Target, a bacterial Mor transcription activator domain-containing protein: MSDGPPIPAHLQPYVDAMGRQLAVRFFLRFGGAPLYIPENPSSKSALAELIGERAVRRLFEIFDAREARPARIPVDKKWLARQMRHDGEAVLEIARTLHVSDVMVRRYLADKTRDRAQLALNL

Starting nanobody, numbered sequentially along the chain: QVQLQESGGGLVQPGGSLRLSCAASGTLSSYGSQGWYRQAPGKERELVASIDPFDETTYAESVEGRFTISRDNVKNTLYLQMNSLKPEDTAMYYCRDSGRDSWGQGTQVTVSS

All structures and changes in binding described here were predicted by computer, and none was measured.

## Mutant 1: S29Y

Predicted affinity rose when S29Y was introduced into the nanobody's CDR1. The serine had hydrogen-bonded to target E89, whereas the tyrosine only grazed target R25, and the pose shifted. Binder L28 now packed against target Q21, and the backbone of binder Y31 hydrogen-bonded to target E89.

There were apparent costs: binder F54 left target L50, binder G99 lost its backbone hydrogen bond with target A90, and binder R71 came near the similarly charged target R25. The gain probably reflected the rearrangement more than the tyrosine's own contact. S29Y was carried forward.

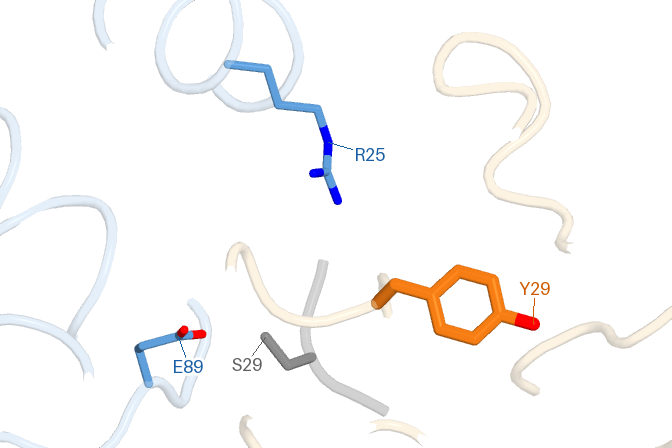
S29Y is shown near target R25 and E89, with the old side chain gray, the new one orange and target residues blue. Each close-up shows one of several predicted models, with close polar atoms joined by dashes; a bond that most other predictions lack is treated as absent in the text.

## Mutant 2: L28V/S30V/Y31I

With L28V/S30V/Y31I in CDR1, computed binding went down sharply from the best design so far. Binder Y31 had lain against target Q21, V24, R25, M84, D87 and E89, hydrogen-bonding to D87. Isoleucine has neither its flat ring nor its hydroxyl. Binder L28 had packed on target Q21, and the backbone of binder S30 had bonded to target R25. No reliable pose emerged, and no single substitution could be blamed.

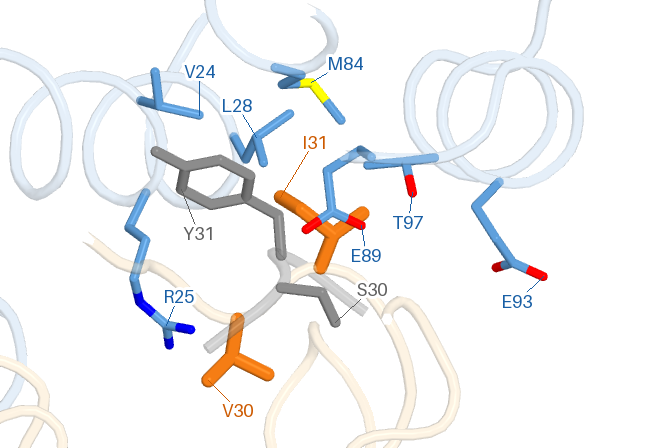
Y31I and S30V are shown with target residues including V24, R25, M84 and E89.

## Mutant 3: Y31E

Y31E alone caused a large decrease in predicted affinity, and the complex could not be modelled with confidence. The substitution removed the aromatic ring and put a negative charge where the tyrosine had met target D87 and E89, both acidic. Lost packing and charge repulsion may both have contributed.

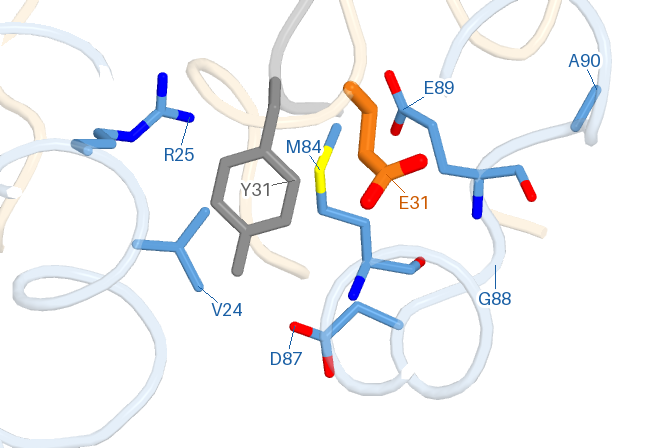
Y31E is laid onto the earlier design's pose, near target V24, R25, M84, D87 and E89.

## Mutant 4: S30L

Predicted affinity fell steeply with S30L, leaving no dependable pose. This CDR1 serine had hydrogen-bonded to target R25 through its backbone, which leucine could in principle also do. The contacts therefore did not explain the loss, though an effect on the loop's conformation was possible.

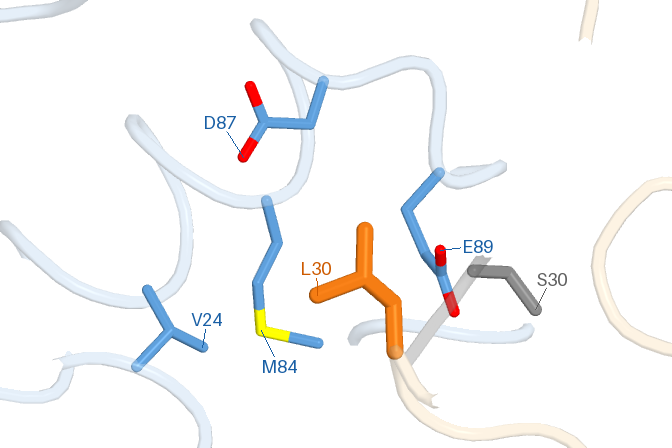
S30L is overlaid on the earlier design's pose, with target V24, M84, D87 and E89.

## Mutant 5: Y31G

Y31G sent computed binding far down, and the nanobody had no convincing placement. Glycine removed the side chain without adding a charge, so repulsion was not needed to explain a loss here. The glutamate and glycine results together suggested that the tyrosine itself mattered, with its ring covering target V24 and M84 and its hydroxyl available to target D87.

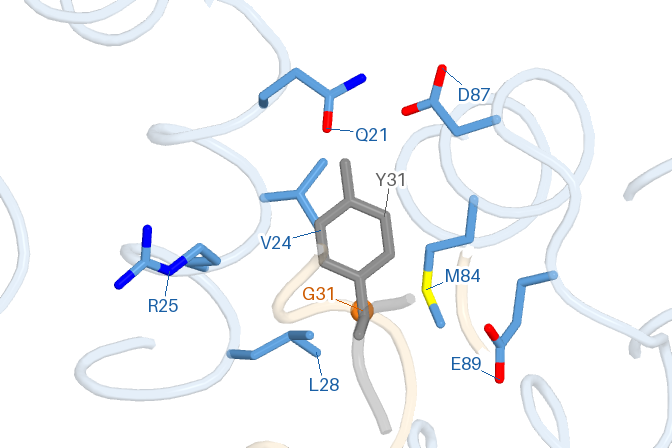
Y31G is shown among target residues including Q21, V24, R25, M84 and D87.

## Mutant 6: L28F/E56D/T58S

Combining L28F in CDR1 with E56D/T58S in CDR2 made predicted affinity fall greatly. Of the original residues, only binder L28 had a steady contact, against target Q21. A rigid phenyl ring may have fitted poorly there, but the shorter CDR2 side chains could also have acted indirectly. Without a trustworthy pose, the cause remained open.

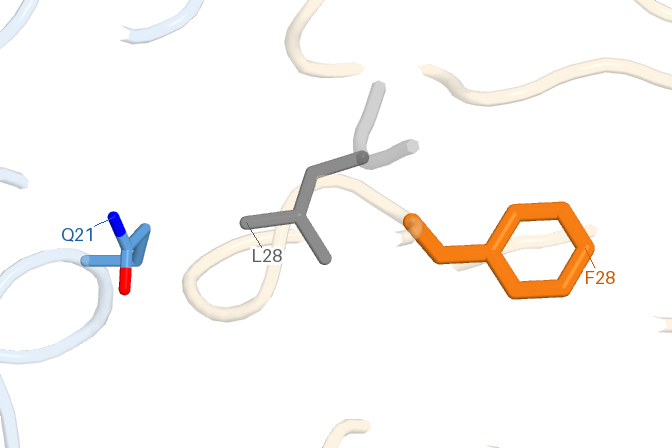
L28F is shown beside target Q21.

## Mutant 7: S30Y/D55W/R100H

S30Y/D55W/R100H altered all three CDRs, and computed binding went down heavily. Binder S30 had made its backbone bond to target R25, binder D55 had brushed target L50, and binder R100 had hydrogen-bonded to the backbone of target D87. Histidine is shorter than arginine and mostly uncharged, so it might not have kept that last bond. The pose was uncertain, however, and the two added aromatic rings could equally have been responsible.

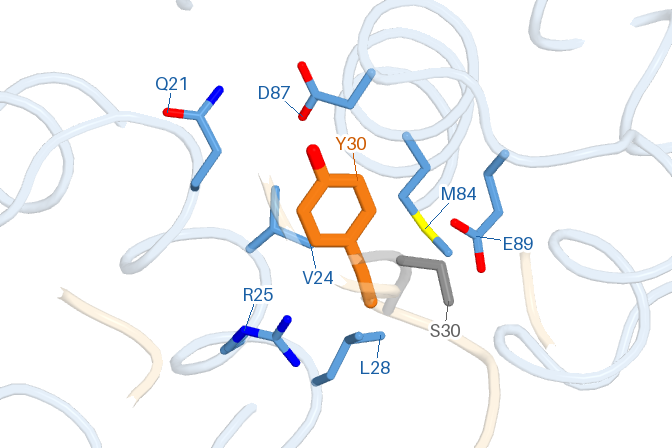
S30Y is placed on the earlier design's pose, with target residues including Q21, V24 and R25.

## Mutant 8: Y31M/F54W/D55E

Predicted affinity decreased with Y31M/F54W/D55E, though less severely than in the preceding mutant. Methionine could offer hydrophobic packing at binder position 31, but not the tyrosine's hydrogen bond to target D87. In CDR2, tryptophan enlarged a ring that had rested on target L28, and glutamate lengthened a side chain at the edge of target L50. No firm pose was found to separate these effects.

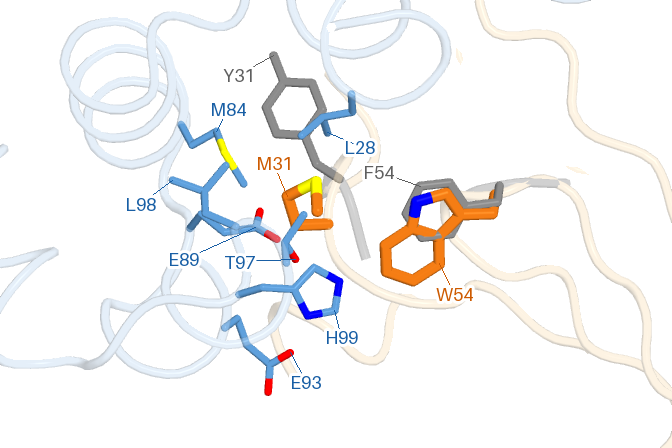
Y31M and F54W are laid onto the earlier design's pose, with target residues including L28, M84 and E89.

## Mutant 9: S30N

The substitution S30N produced a large fall in predicted affinity and left the pose unresolved. Asparagine is polar like serine, so leucine's hydrophobicity could not be the whole story at this position. Again, the old backbone bond to target R25 offered no clear explanation.

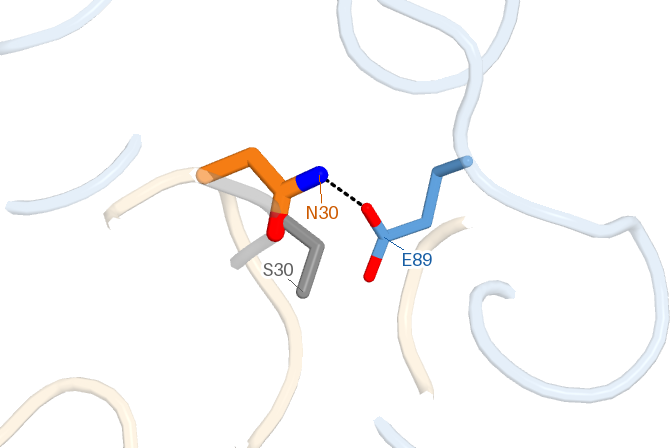
S30N is shown with target E89.

## Mutant 10: F54D

Computed binding went down markedly with F54D, and no credible complex was obtained. This CDR2 phenylalanine had packed against L28 on a target helix. Aspartate is short and charged, and costly to bury against a leucine. Although the positive target R29 lay nearby, the site appeared to need nonpolar surface more than a complementary charge.

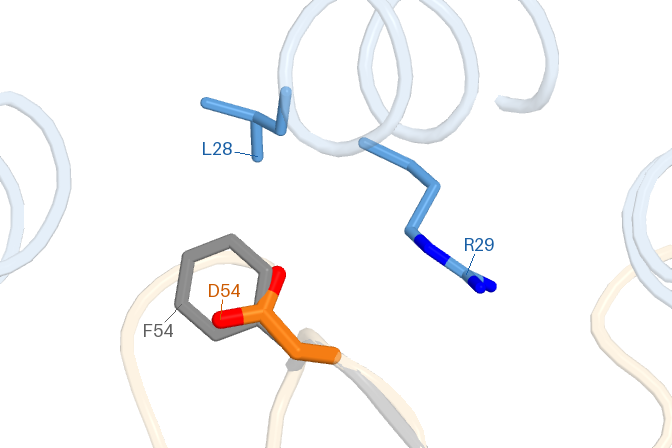
F54D is overlaid on the earlier design's pose, beside target L28 and R29.

## Mutant 11: S30K

With S30K, predicted affinity decreased greatly and the pose was again unreliable. Lysine might have been repelled by target R25, the serine's backbone partner, but uncharged leucine and asparagine had also done badly. The broader inference was that this version of CDR1 depended on S30 in a way its contacts did not reveal.

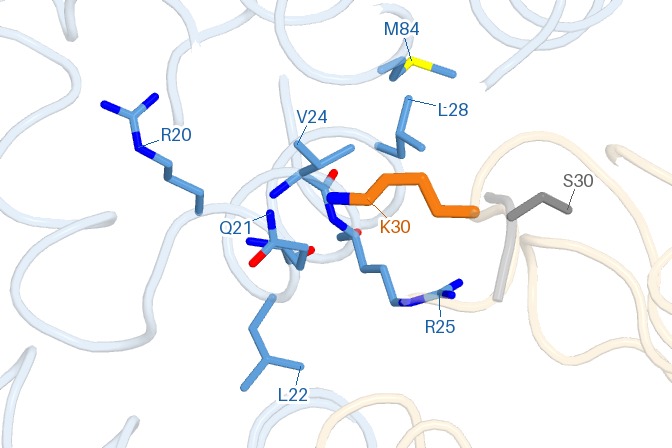
S30K is set on the earlier design's pose, among target residues including R20, Q21 and R25.

## Mutant 12: L28D/S30D/G32S

L28D/S30D/G32S brought a steep fall in predicted affinity, with no well-defined pose. Binder L28 had packed on target Q21, while the backbones of binder S30 and G32 had bonded to target R25 and E89, respectively. Acidic side chains might seem suited to the neighbourhood of an arginine, but any attraction was evidently insufficient. The loss of leucine's packing or of glycine's flexibility may have outweighed it.

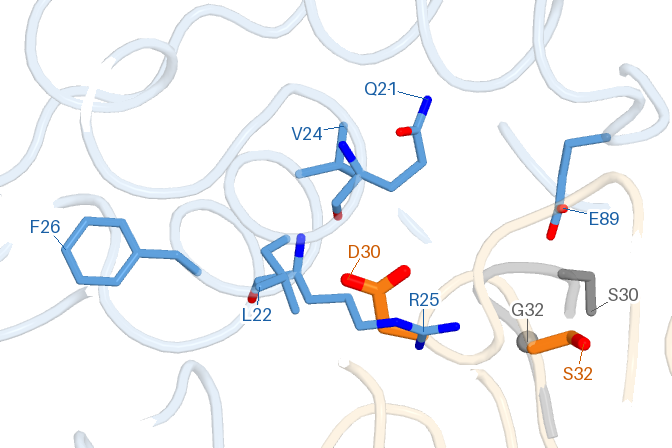
S30D and G32S are laid onto the earlier design's pose, with target residues including Q21, R25 and E89.

## Mutant 13: L28R/S30R/G99M

Computed binding also went far down with L28R/S30R/G99M. The arginines replaced residues that had contacted target Q21 and R25, adding positive charge near a basic part of the target. In CDR3, methionine added bulk where binder G99 had lightly touched target E89, A90 and E93. Repulsion and crowding were both plausible, but the model gave no secure pose to check. The S29Y mutant remained the best design so far.

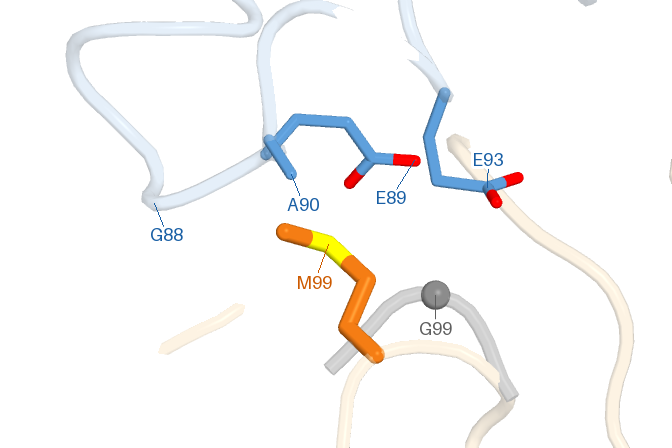
G99M is placed on the earlier design's pose, near target G88, E89, A90 and E93.

## Mutant 14: Y29S/S33P/S98R

Y29S/S33P/S98R gave a large increase in predicted affinity. Restoring serine at binder position 29 traded a glancing contact with target R25 for the original hydrogen bond to target E89. Neither binder S33 nor S98 had held a steady contact. Now P33 in CDR1 just reached target E93, while R98 in CDR3 packed against E93 and formed a salt bridge with it, despite the like charge of nearby target R96.

The pose shifted too. In CDR2, the backbone of P53 hydrogen-bonded to target R25, F54 regained target L50, and E56 formed a salt bridge with target R29. In CDR1, L28 and Y31 left target Q21, and S30 lost its bond to target R25.

Pairing arginine with an unused glutamate was an appealing explanation, and proline may have stiffened CDR1, but none of the substitutions was tested alone. All three were carried forward.

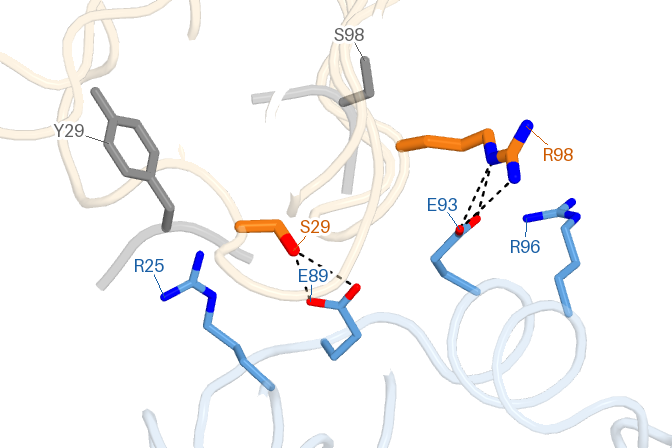
S98R and Y29S are shown with target R25, E89, E93 and R96.

## Mutant 15: P53M

Predicted affinity rose again with P53M in CDR2. The proline's contribution had been a backbone hydrogen bond to target R25. Methionine kept that bond and also packed against target R25 and L28. Its flexible, nonpolar side chain probably suited the leucine and the hydrocarbon stem of the arginine. Binder R100 lost a salt bridge with target E89, but the added packing seemed to more than compensate. This became the best design so far.

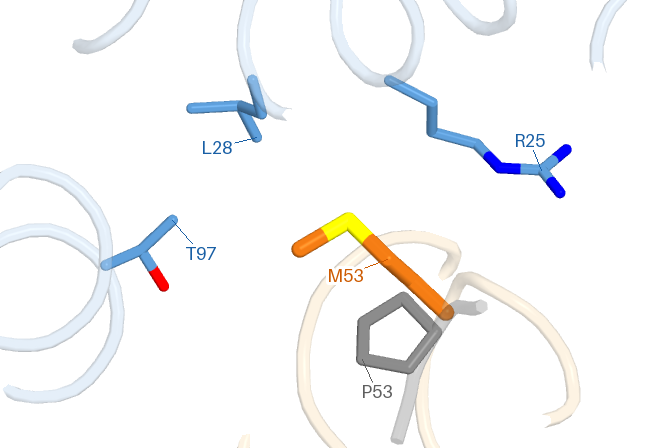
P53M is shown with target R25, L28 and T97.

## Mutant 16: D55S

D55S left computed binding essentially unchanged. Neither aspartate nor serine made a lasting target contact from this CDR2 position, even though its neighbour F54 was in the interface. The charge appeared dispensable, and the substitution was not kept.

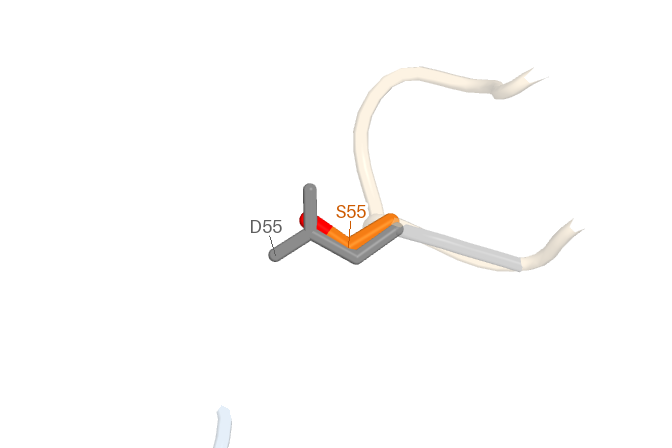
D55S is shown with no target residue close enough to be drawn.

## Mutant 17: G32Q

With G32Q, predicted affinity fell sharply and the pose could no longer be trusted. This CDR1 glycine had hydrogen-bonded to target E89 through its backbone. Glycine permits close approaches and backbone angles that other residues disfavor, so glutamine may have crowded the interface or distorted the loop beside binder Y31. The earlier mutant containing G32S fitted this reading without isolating it.

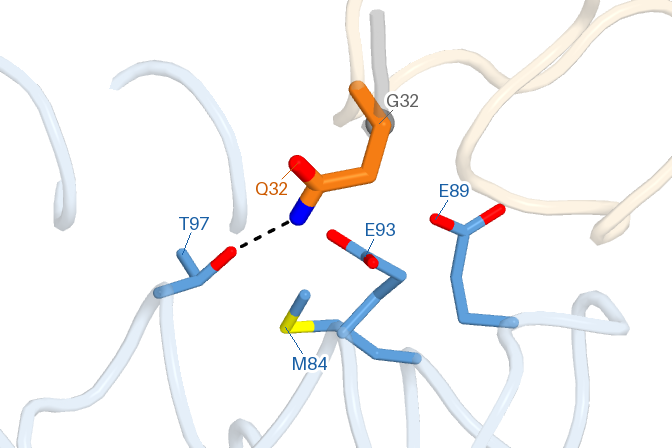
G32Q is shown with target M84, E89, E93 and T97.

## Mutant 18: S30W

Predicted affinity held about steady with S30W. In the best design so far, binder S30 only skimmed target R25. Tryptophan packed against target Q21 and R25, hydrogen-bonded to the backbone of Q21, and used its own backbone to bond to R25. These extra contacts brought no clear gain, and the serine was retained.

Position 30 could therefore hold a large residue. The earlier losses had all come in the Y29 design, which sat differently on the target, so tolerance here may have depended on the surrounding sequence and pose.

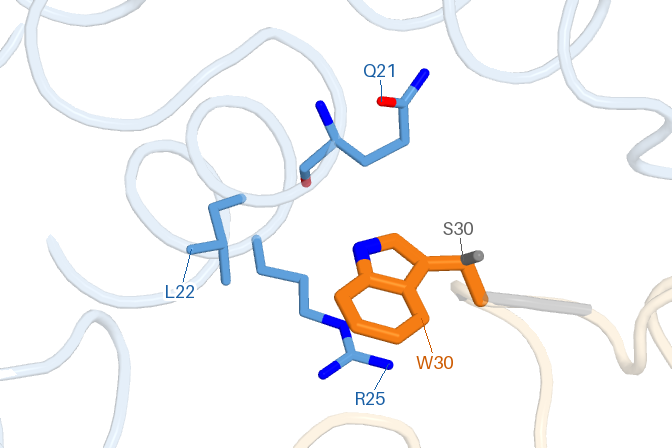
S30W is shown with target Q21, L22 and R25.

## Mutant 19: E56K

Reversing a CDR2 charge with E56K made little difference to computed binding. The glutamate's salt bridge with target R29 disappeared, and lysine found no steady partner. That bridge apparently contributed little, as is common for ion pairs that compete with water. E56K was not carried forward.

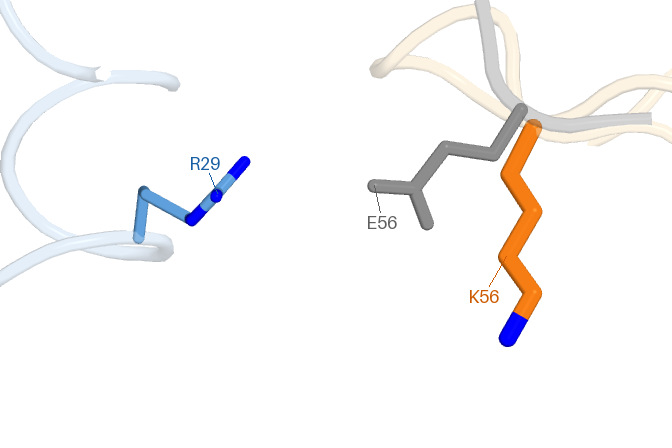
E56K is shown near target R29.

## What the predictions favor

The best design overall was mutant 15, which differed from the start by S33P/P53M/S98R. Its predicted affinity was far higher, and its interface was modelled with confidence.

Its sequence: QVQLQESGGGLVQPGGSLRLSCAASGTLSSYGPQGWYRQAPGKERELVASIDMFDETTYAESVEGRFTISRDNVKNTLYLQMNSLKPEDTAMYYCRDRGRDSWGQGTQVTVSS

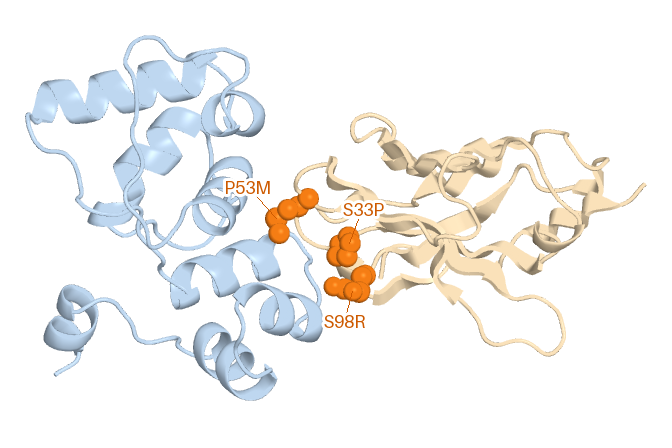
The whole final complex is shown with the target pale blue, the binder pale orange and the side chains that differ from the start as orange spheres.

In CDR1, the predictions favored tyrosine at binder position 31, packing on target V24, R25, M84, D87 and E89 and hydrogen-bonding to D87. They also favored glycine at position 32, whose backbone bonded to target E89. Binder S29 bonded to the same glutamate, although tyrosine had done better there in the starting design.

In CDR2, they favored hydrophobic side chains, with M53 against target R25 and L28, and F54 across target R25, L28, R29 and L50. The charges at binder positions 55 and 56 mattered little.

In CDR3, the favored design paired a basic residue, R98, with target E93, though this arrived together with P33 and the return of S29. Binder G99 hydrogen-bonded backbone to backbone with target A90, and binder R100 bonded to the backbone of target D87 and G88.

The predictions argued against replacing binder Y31, adding a side chain at G32 or putting an acid in place of F54. Position 30 called for caution, with serine the safest choice across both poses and tryptophan tolerated in the later one.